A tryptophan, near the point where an arginine-rich helix gives way to a loop, is the landmark of this site on the P2X purinoreceptor 7 intracellular domain-containing protein from Clupeocephala.

The target's sequence is: MPTEVENVARRIGETTPPIQCMTLHPGLEPVCLNIYSLQNAMNVYRADYGPLRVRGYEKRCRHLAYRTFVSWCWGYLGRKLCVVIPSCVVQRIRREFPDTAGQYVGSRPPLV

The starting design, a 70-residue minibinder, is: SSEDDYSVHDLRALAEVYAALGRQSERGFEALRAFIRSFTRRADARRILREIIANDNLSPDTVRRFRALL

Backbone model:
């Protein structure tokens, strides 16, 4: 939804010119796709909800990335924004942490 | 690997995110409602929400509100 993307981009950081997809926002990678940011998101999740019951390194990363994106954009931007995560963001997160058969980064992050 | 399988898993992750928001605030609940209504695979989204209701320790008020979305 172009309007949703435009509104989110304007709220969480000014861009000139306005971007059509949040995947072009310079904050997306360090906030949502950086493994150390996701390790912190896991710690916050565990404190609030207990262990994340998702198996698989990539699936856990994607779950945390979706949660982090929502926290970053909607907690920061308040009640007025449209609430559906843009499909371009979903696809970007899937591209970063794909379910590649048998490929794992290791047993667990060092800070967990 | 099947895109349907991949898509269903990501939809569960998203539904869990929106359900967590829906427990926290009215804005979060509106987000969950919009997600359920806008999802082209509504049967899958509703099934996933039903499983969340059954498996999470939700308050009776939250259960009533979430069931109303089914």
């Amino acid at each position: 939804m172009p309007t949703e993307v435009e509104n989110v981009a304007r709220r969480i950081g000014e861009t000139t010119p306005p971007i059509q997809c949040m995947t072009l926002h310079p904050g997306l990678e360090p906030v949502c796709l950086n493994i150390y940011s996701l390790q912190n998101a896991m710690n916050v999740y565990r404190a609030d909800y207990g262990p994340l019951r998702v198996r698989g390194y990539e699936k856990r990363c994607r779950h945390l990335a979706y949660r982090t994106f929502v926290s970053w954009c909607w907690g920061y931007l308040g009640r007025k924004l449209c609430v559906v995560i843009p499909s371009c963001v979903v696809q970007r997160i899937r591209r970063e942490f794909p379910d590649t058969a048998g490929q794992y980064v290791g047993s667990r992050p060092p800070l967990v | 690997s099947s895109e349907d399988d991949y898509s269903v898993h990501d939809l569960r992750a998203l539904a869990e995110v929106y359900a967590a928001l829906g427990r926290q605030s009215e804005r979060g609940f509106e987000a969950l409602r919009a997600f359920i209504r806008s999802f082209t695979r509504r049967a899958d989204a509703r099934r996933i929400l039903r499983e969340i209701i059954a498996n999470d320790n939700l308050s009776p008020d939250t259960v009533r509100r979430f069931r109303a979305l089914l």

Every structure and outcome here is a computed prediction, untested by experiment.

Does predicted binding get worse or better with D10→N, in the binder's first helix? Worse, most likely. The aspartate forms salt bridges with target R62 and R94 and a hydrogen bond to target Y66. Asparagine has a similar shape but no charge, which may be why the variant has no reliable placement. D10 stays.

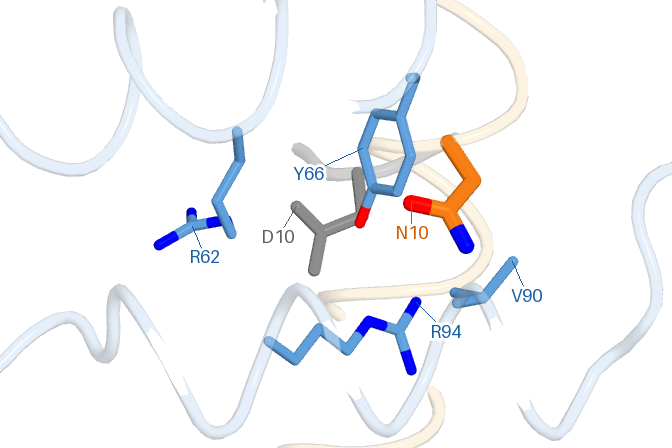
D10→N laid onto the earlier pose, with the old side chain gray, the new one orange and target R62, Y66, V90 and R94 blue. Throughout, dashed lines are the polar contacts of just the one model drawn; only those that persist from model to model count as bonds in the text.

Does R23→F, later in that helix, hurt binding? Yes, it is predicted to. The arginine only grazes target Y49, and the phenylalanine variant cannot be placed with confidence, so the contacts do not explain the loss. The change is dropped.

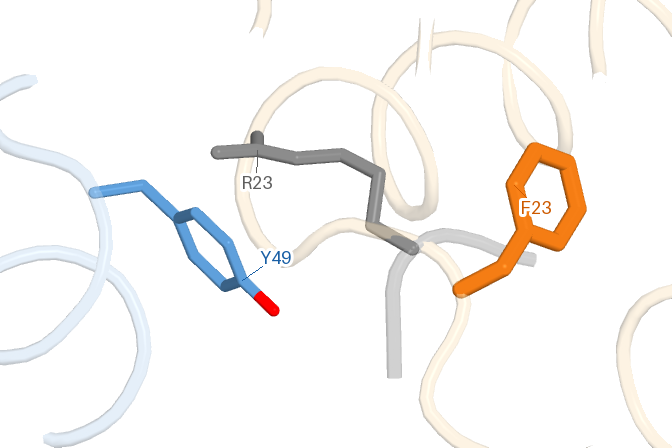
R23→F laid onto the earlier pose, beside target Y49.

If the first helix acquires A13→D, which way would predicted binding move? Sharply upward. Alanine rests against target H63 and Y66, while aspartate keeps the Y66 contact and forms salt bridges with target R62 and R94. An acid here probably suits those positive charges.

The whole binder also shifts. Its D5 reaches target Q91 and its Y6 reaches target I85 and P86, while its H9 leaves target K59 and its D10 lets go of target R62 and Y66. This becomes the best design so far.

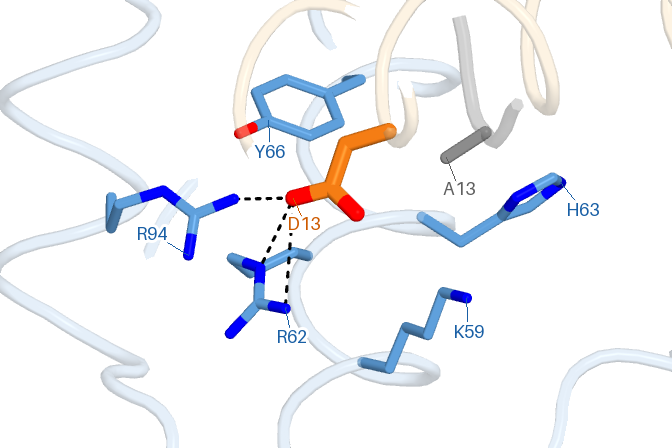
A13→D among target K59, R62, H63, Y66 and R94.

Is binding expected to be better or worse with R27→F, in the binder's second helix? Far worse. Arginine lies against target W74 and hydrogen-bonds to the backbone of target G78 and L81. Phenylalanine sits against target Y76 and G78 instead, and binder L21 loses target V70 and W74. Slipping off that hydrophobic patch may be the cause. R27 is kept.

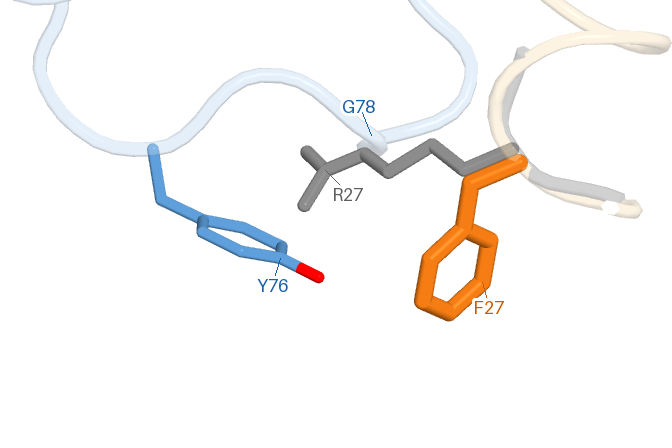
R27→F near target Y76 and G78, with the old binder laid onto the new pose.

Does D5→Y, in the binder's opening loop, harm predicted binding? Yes, badly. D5 makes a backbone hydrogen bond with target Q91, and the tyrosine variant finds no dependable pose. A backbone contact alone does not explain why the side chain matters so much. The aspartate remains.

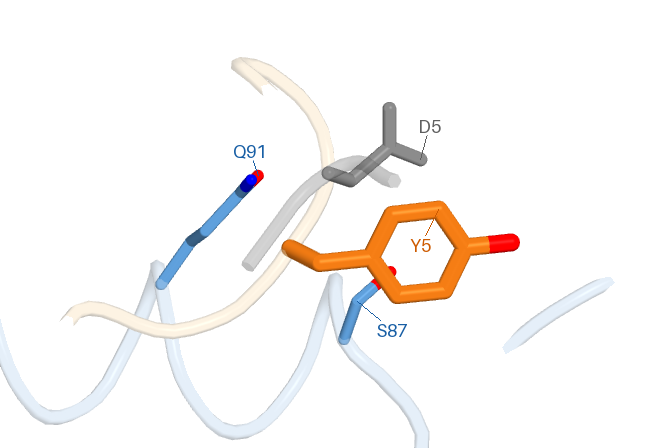
D5→Y beside target S87 and Q91.

Suppose the next binder residue changes, Y6→S: where would modelled binding go? Steeply downward. Tyrosine nestles against target P86 and S87 and hydrogen-bonds to the backbone of target I85 and S87. Serine, which leaves the pose uncertain, is probably too short to do both jobs. Y6 stays.

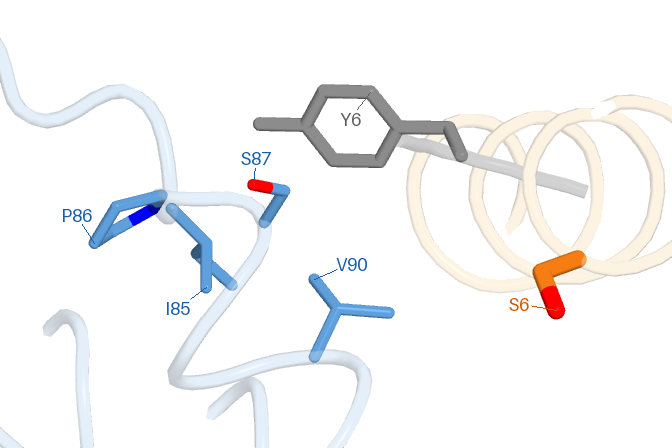
Y6→S laid onto the earlier pose, with target I85, P86, S87 and V90.

Does predicted binding improve or decline with Q24→F, in the first helix? It declines greatly. Glutamine hydrogen-bonds to target Y45 and R67 while leaning on target Y49. A phenyl ring cannot replace those bonds, a plausible reason why no convincing complex forms. The change is set aside.

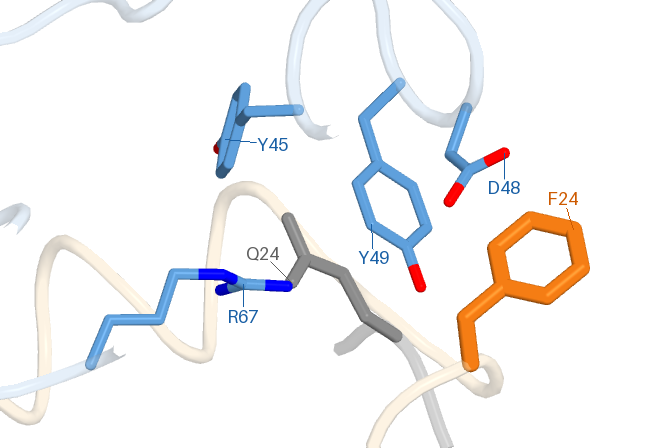
Q24→F laid onto the earlier pose, with target Y45, D48, Y49 and R67.

Does R23→K hurt the binder? No, predicted binding is essentially unchanged. Arginine sits near the like charge of target R53, whereas lysine makes no lasting contact. Any relief from repulsion seems too small to matter, and R23 is retained.

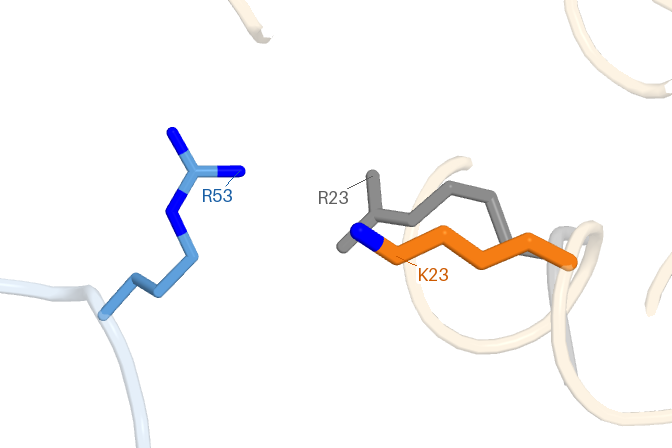
R23→K near target R53.

If the best design so far takes D13→S, which direction would computed binding move? Far downward. Serine still touches target Y66 and hydrogen-bonds to target H63, but the salt bridges to target R62 and R94 vanish from this position. Binder D10 regains its starting contacts, while the opening loop loses contacts with target P86, S87 and Q91. With alanine and serine both faring poorly, negative charge here appears to hold the shifted pose. D13 stays.

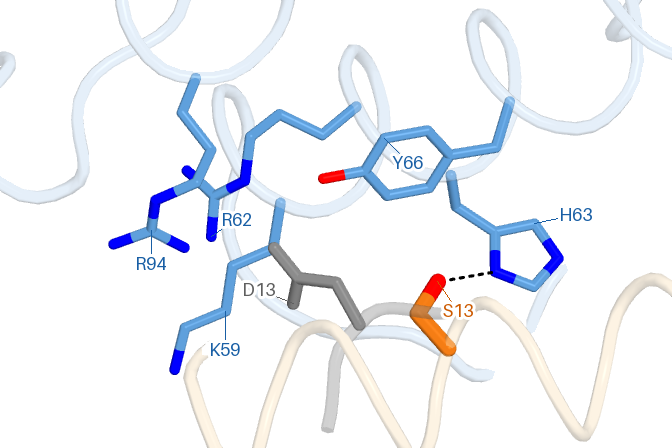
D13→S among target K59, R62, H63, Y66 and R94.

Is predicted binding worse or better with A20→D, in the first helix? Better, most likely. Alanine scarcely reaches target H63 and R67. Aspartate forms a salt bridge with R67 and both touches and hydrogen-bonds to target Y45 and H63, apparently satisfying an underused polar patch. Binder V17 also gains target R67, though binder D5 and L21 lose target Q91 and W74, respectively. The change is carried forward.

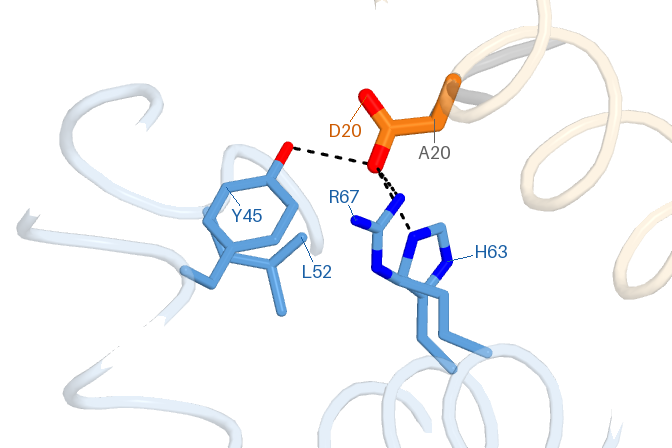
A20→D with target Y45, L52, H63 and R67.

Does S38→V, in the second helix, hurt binding? No, it is predicted to help. Serine only brushes target V84, whereas valine settles against it, probably a better match for that nonpolar side chain. Elsewhere, binder S1 gains hydrogen bonds to target S87, binder D5 recovers target Q91, and binder V17 loses target R67. V38 joins the best design so far.

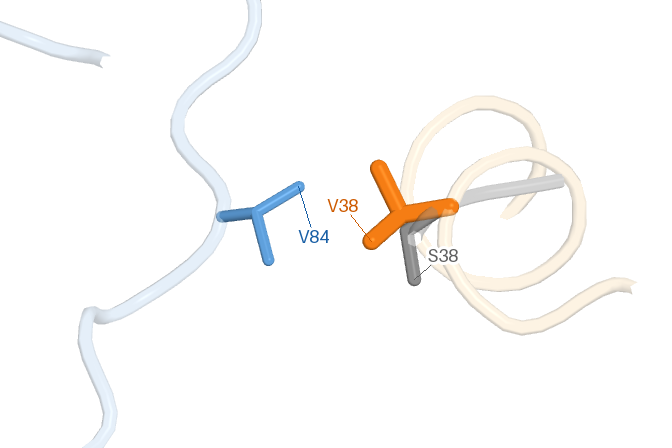
S38→V beside target V84.

Were the binder to acquire R27→W, where would predicted binding move? Probably nowhere. Arginine now lies against target W74 and R79 and hydrogen-bonds to the backbone of target G78. Tryptophan gives up that bond but keeps both neighbours and adds target V70, while binder H9 and V17 pick up target R94 and R67, respectively. The trade seems even, and R27 stays.

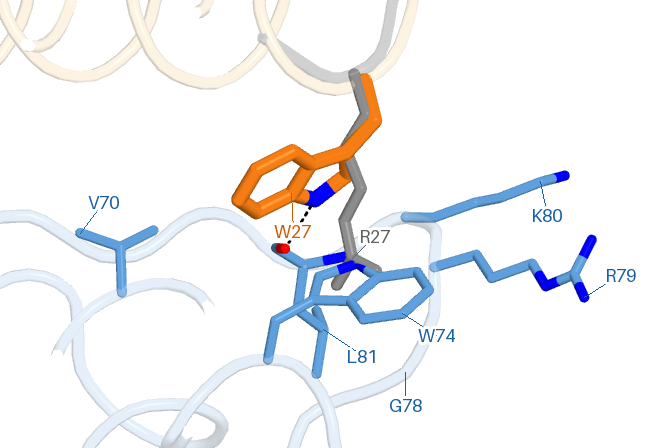
R27→W with target V70, W74, G78 and R79.

Does modelled binding get better or worse with G28→Y, next along the second helix? Much worse. Glycine hardly meets target W74, and tyrosine only skims target V70, S71 and G75. Binder R27 loses its bond to target G78, and binder S1 its bonds to target S87. The ring may nudge the binder out of place without gaining useful packing. G28 is kept.

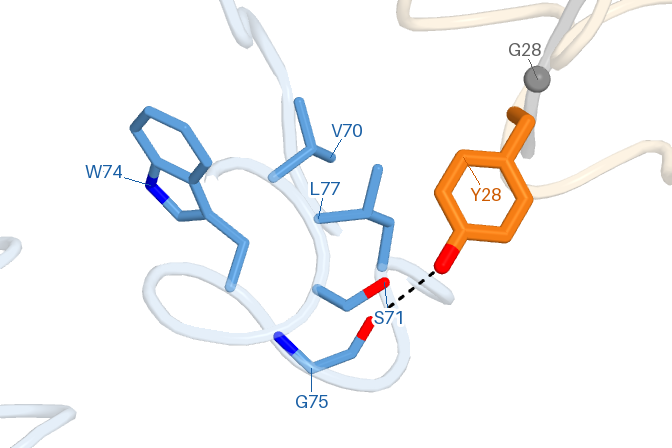
G28→Y among target V70, S71, W74 and G75.

Does reversing a charge with R27→E hurt? No, computed binding is about the same. Glutamate keeps the packing against target W74 and R79, exchanging the bond to target G78 for a salt bridge with R79. Arginine, tryptophan and glutamate all touch W74 and phenylalanine does not, suggesting that this contact matters more than charge. The design keeps R27.

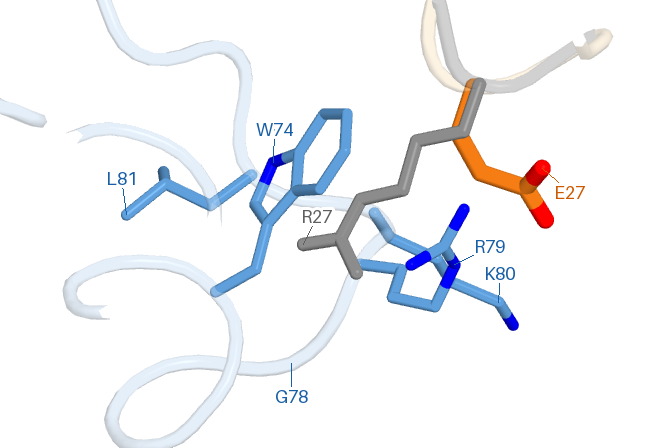
R27→E with target W74, G78 and R79.

If the opening loop takes D5→E, which way is binding expected to go? It probably stays flat. Glutamate preserves the backbone hydrogen bond with target Q91 and adds a hydrogen bond to target S87, without evident benefit. Either acid seems acceptable, and D5 remains.

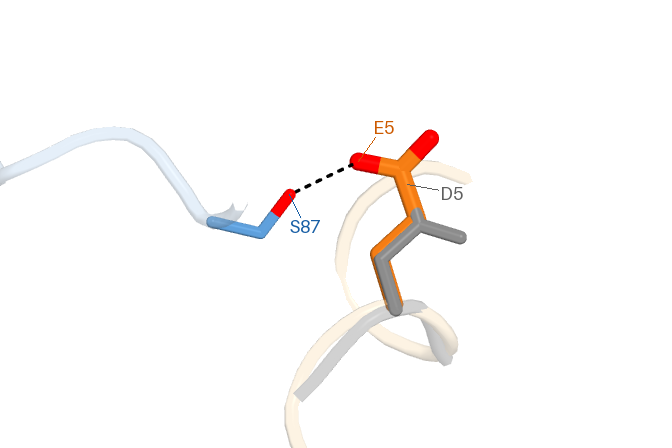
D5→E beside target S87.

Is predicted binding worse or better with D13→E? Most likely neither. Both acids form salt bridges with target R62 and R94, and both touch and hydrogen-bond to target Y66. Binder D10, L14 and V17 gain contacts, while binder D5 loses target Q91 and binder E16 loses target K59. Charge appears to count for more than length here, and D13 is retained.

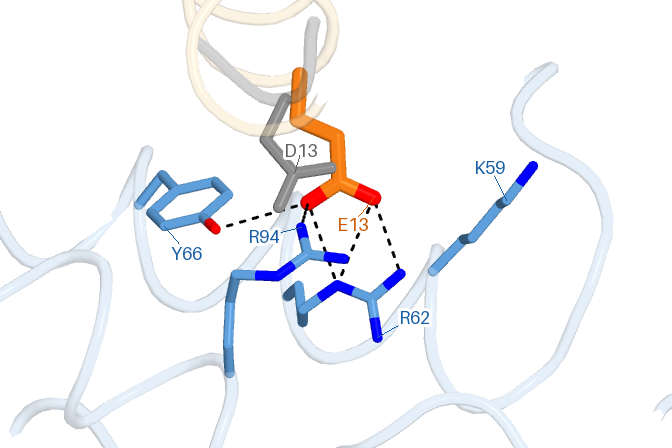
D13→E among target K59, R62, Y66 and R94.

The best design overall carries A13→D, A20→D and S38→V. It is predicted to bind far better than the start, with a confidently modelled interface.

Its sequence is: SSEDDYSVHDLRDLAEVYADLGRQSERGFEALRAFIRVFTRRADARRILREIIANDNLSPDTVRRFRALL

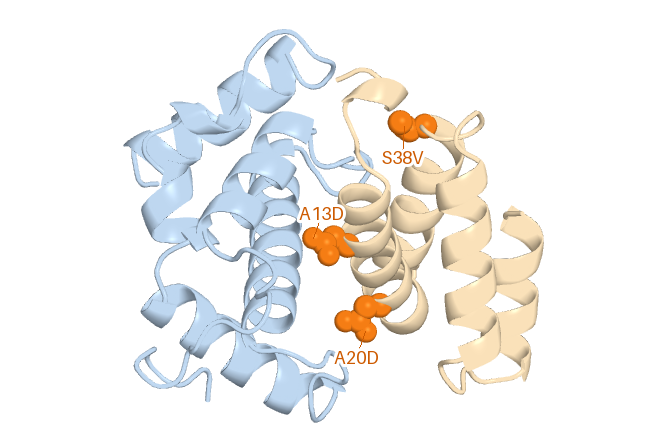
The whole final complex, with the target pale blue, the binder pale orange and the side chains that differ from the start as orange spheres.

What, then, does this target want? The predictions favor acids along the binder's first helix: aspartate at 10 for target R94, either acid at 13 for target R62 and R94, and aspartate at 20 for target Y45, H63 and R67. They also favor glutamine at 24 to hydrogen-bond with target Y45 and R67, tyrosine at 6 against target P86 and the neighbouring backbone, and valine at 38 against target V84. Binder position 5 accepts either acid, and position 27 accepts varied side chains that stay against target W74.

The predictions argue against removing the binder's charge at 10 or 13, shrinking its Y6 to serine, or placing tyrosine at 5 or 28 or phenylalanine at 23, 24 or 27.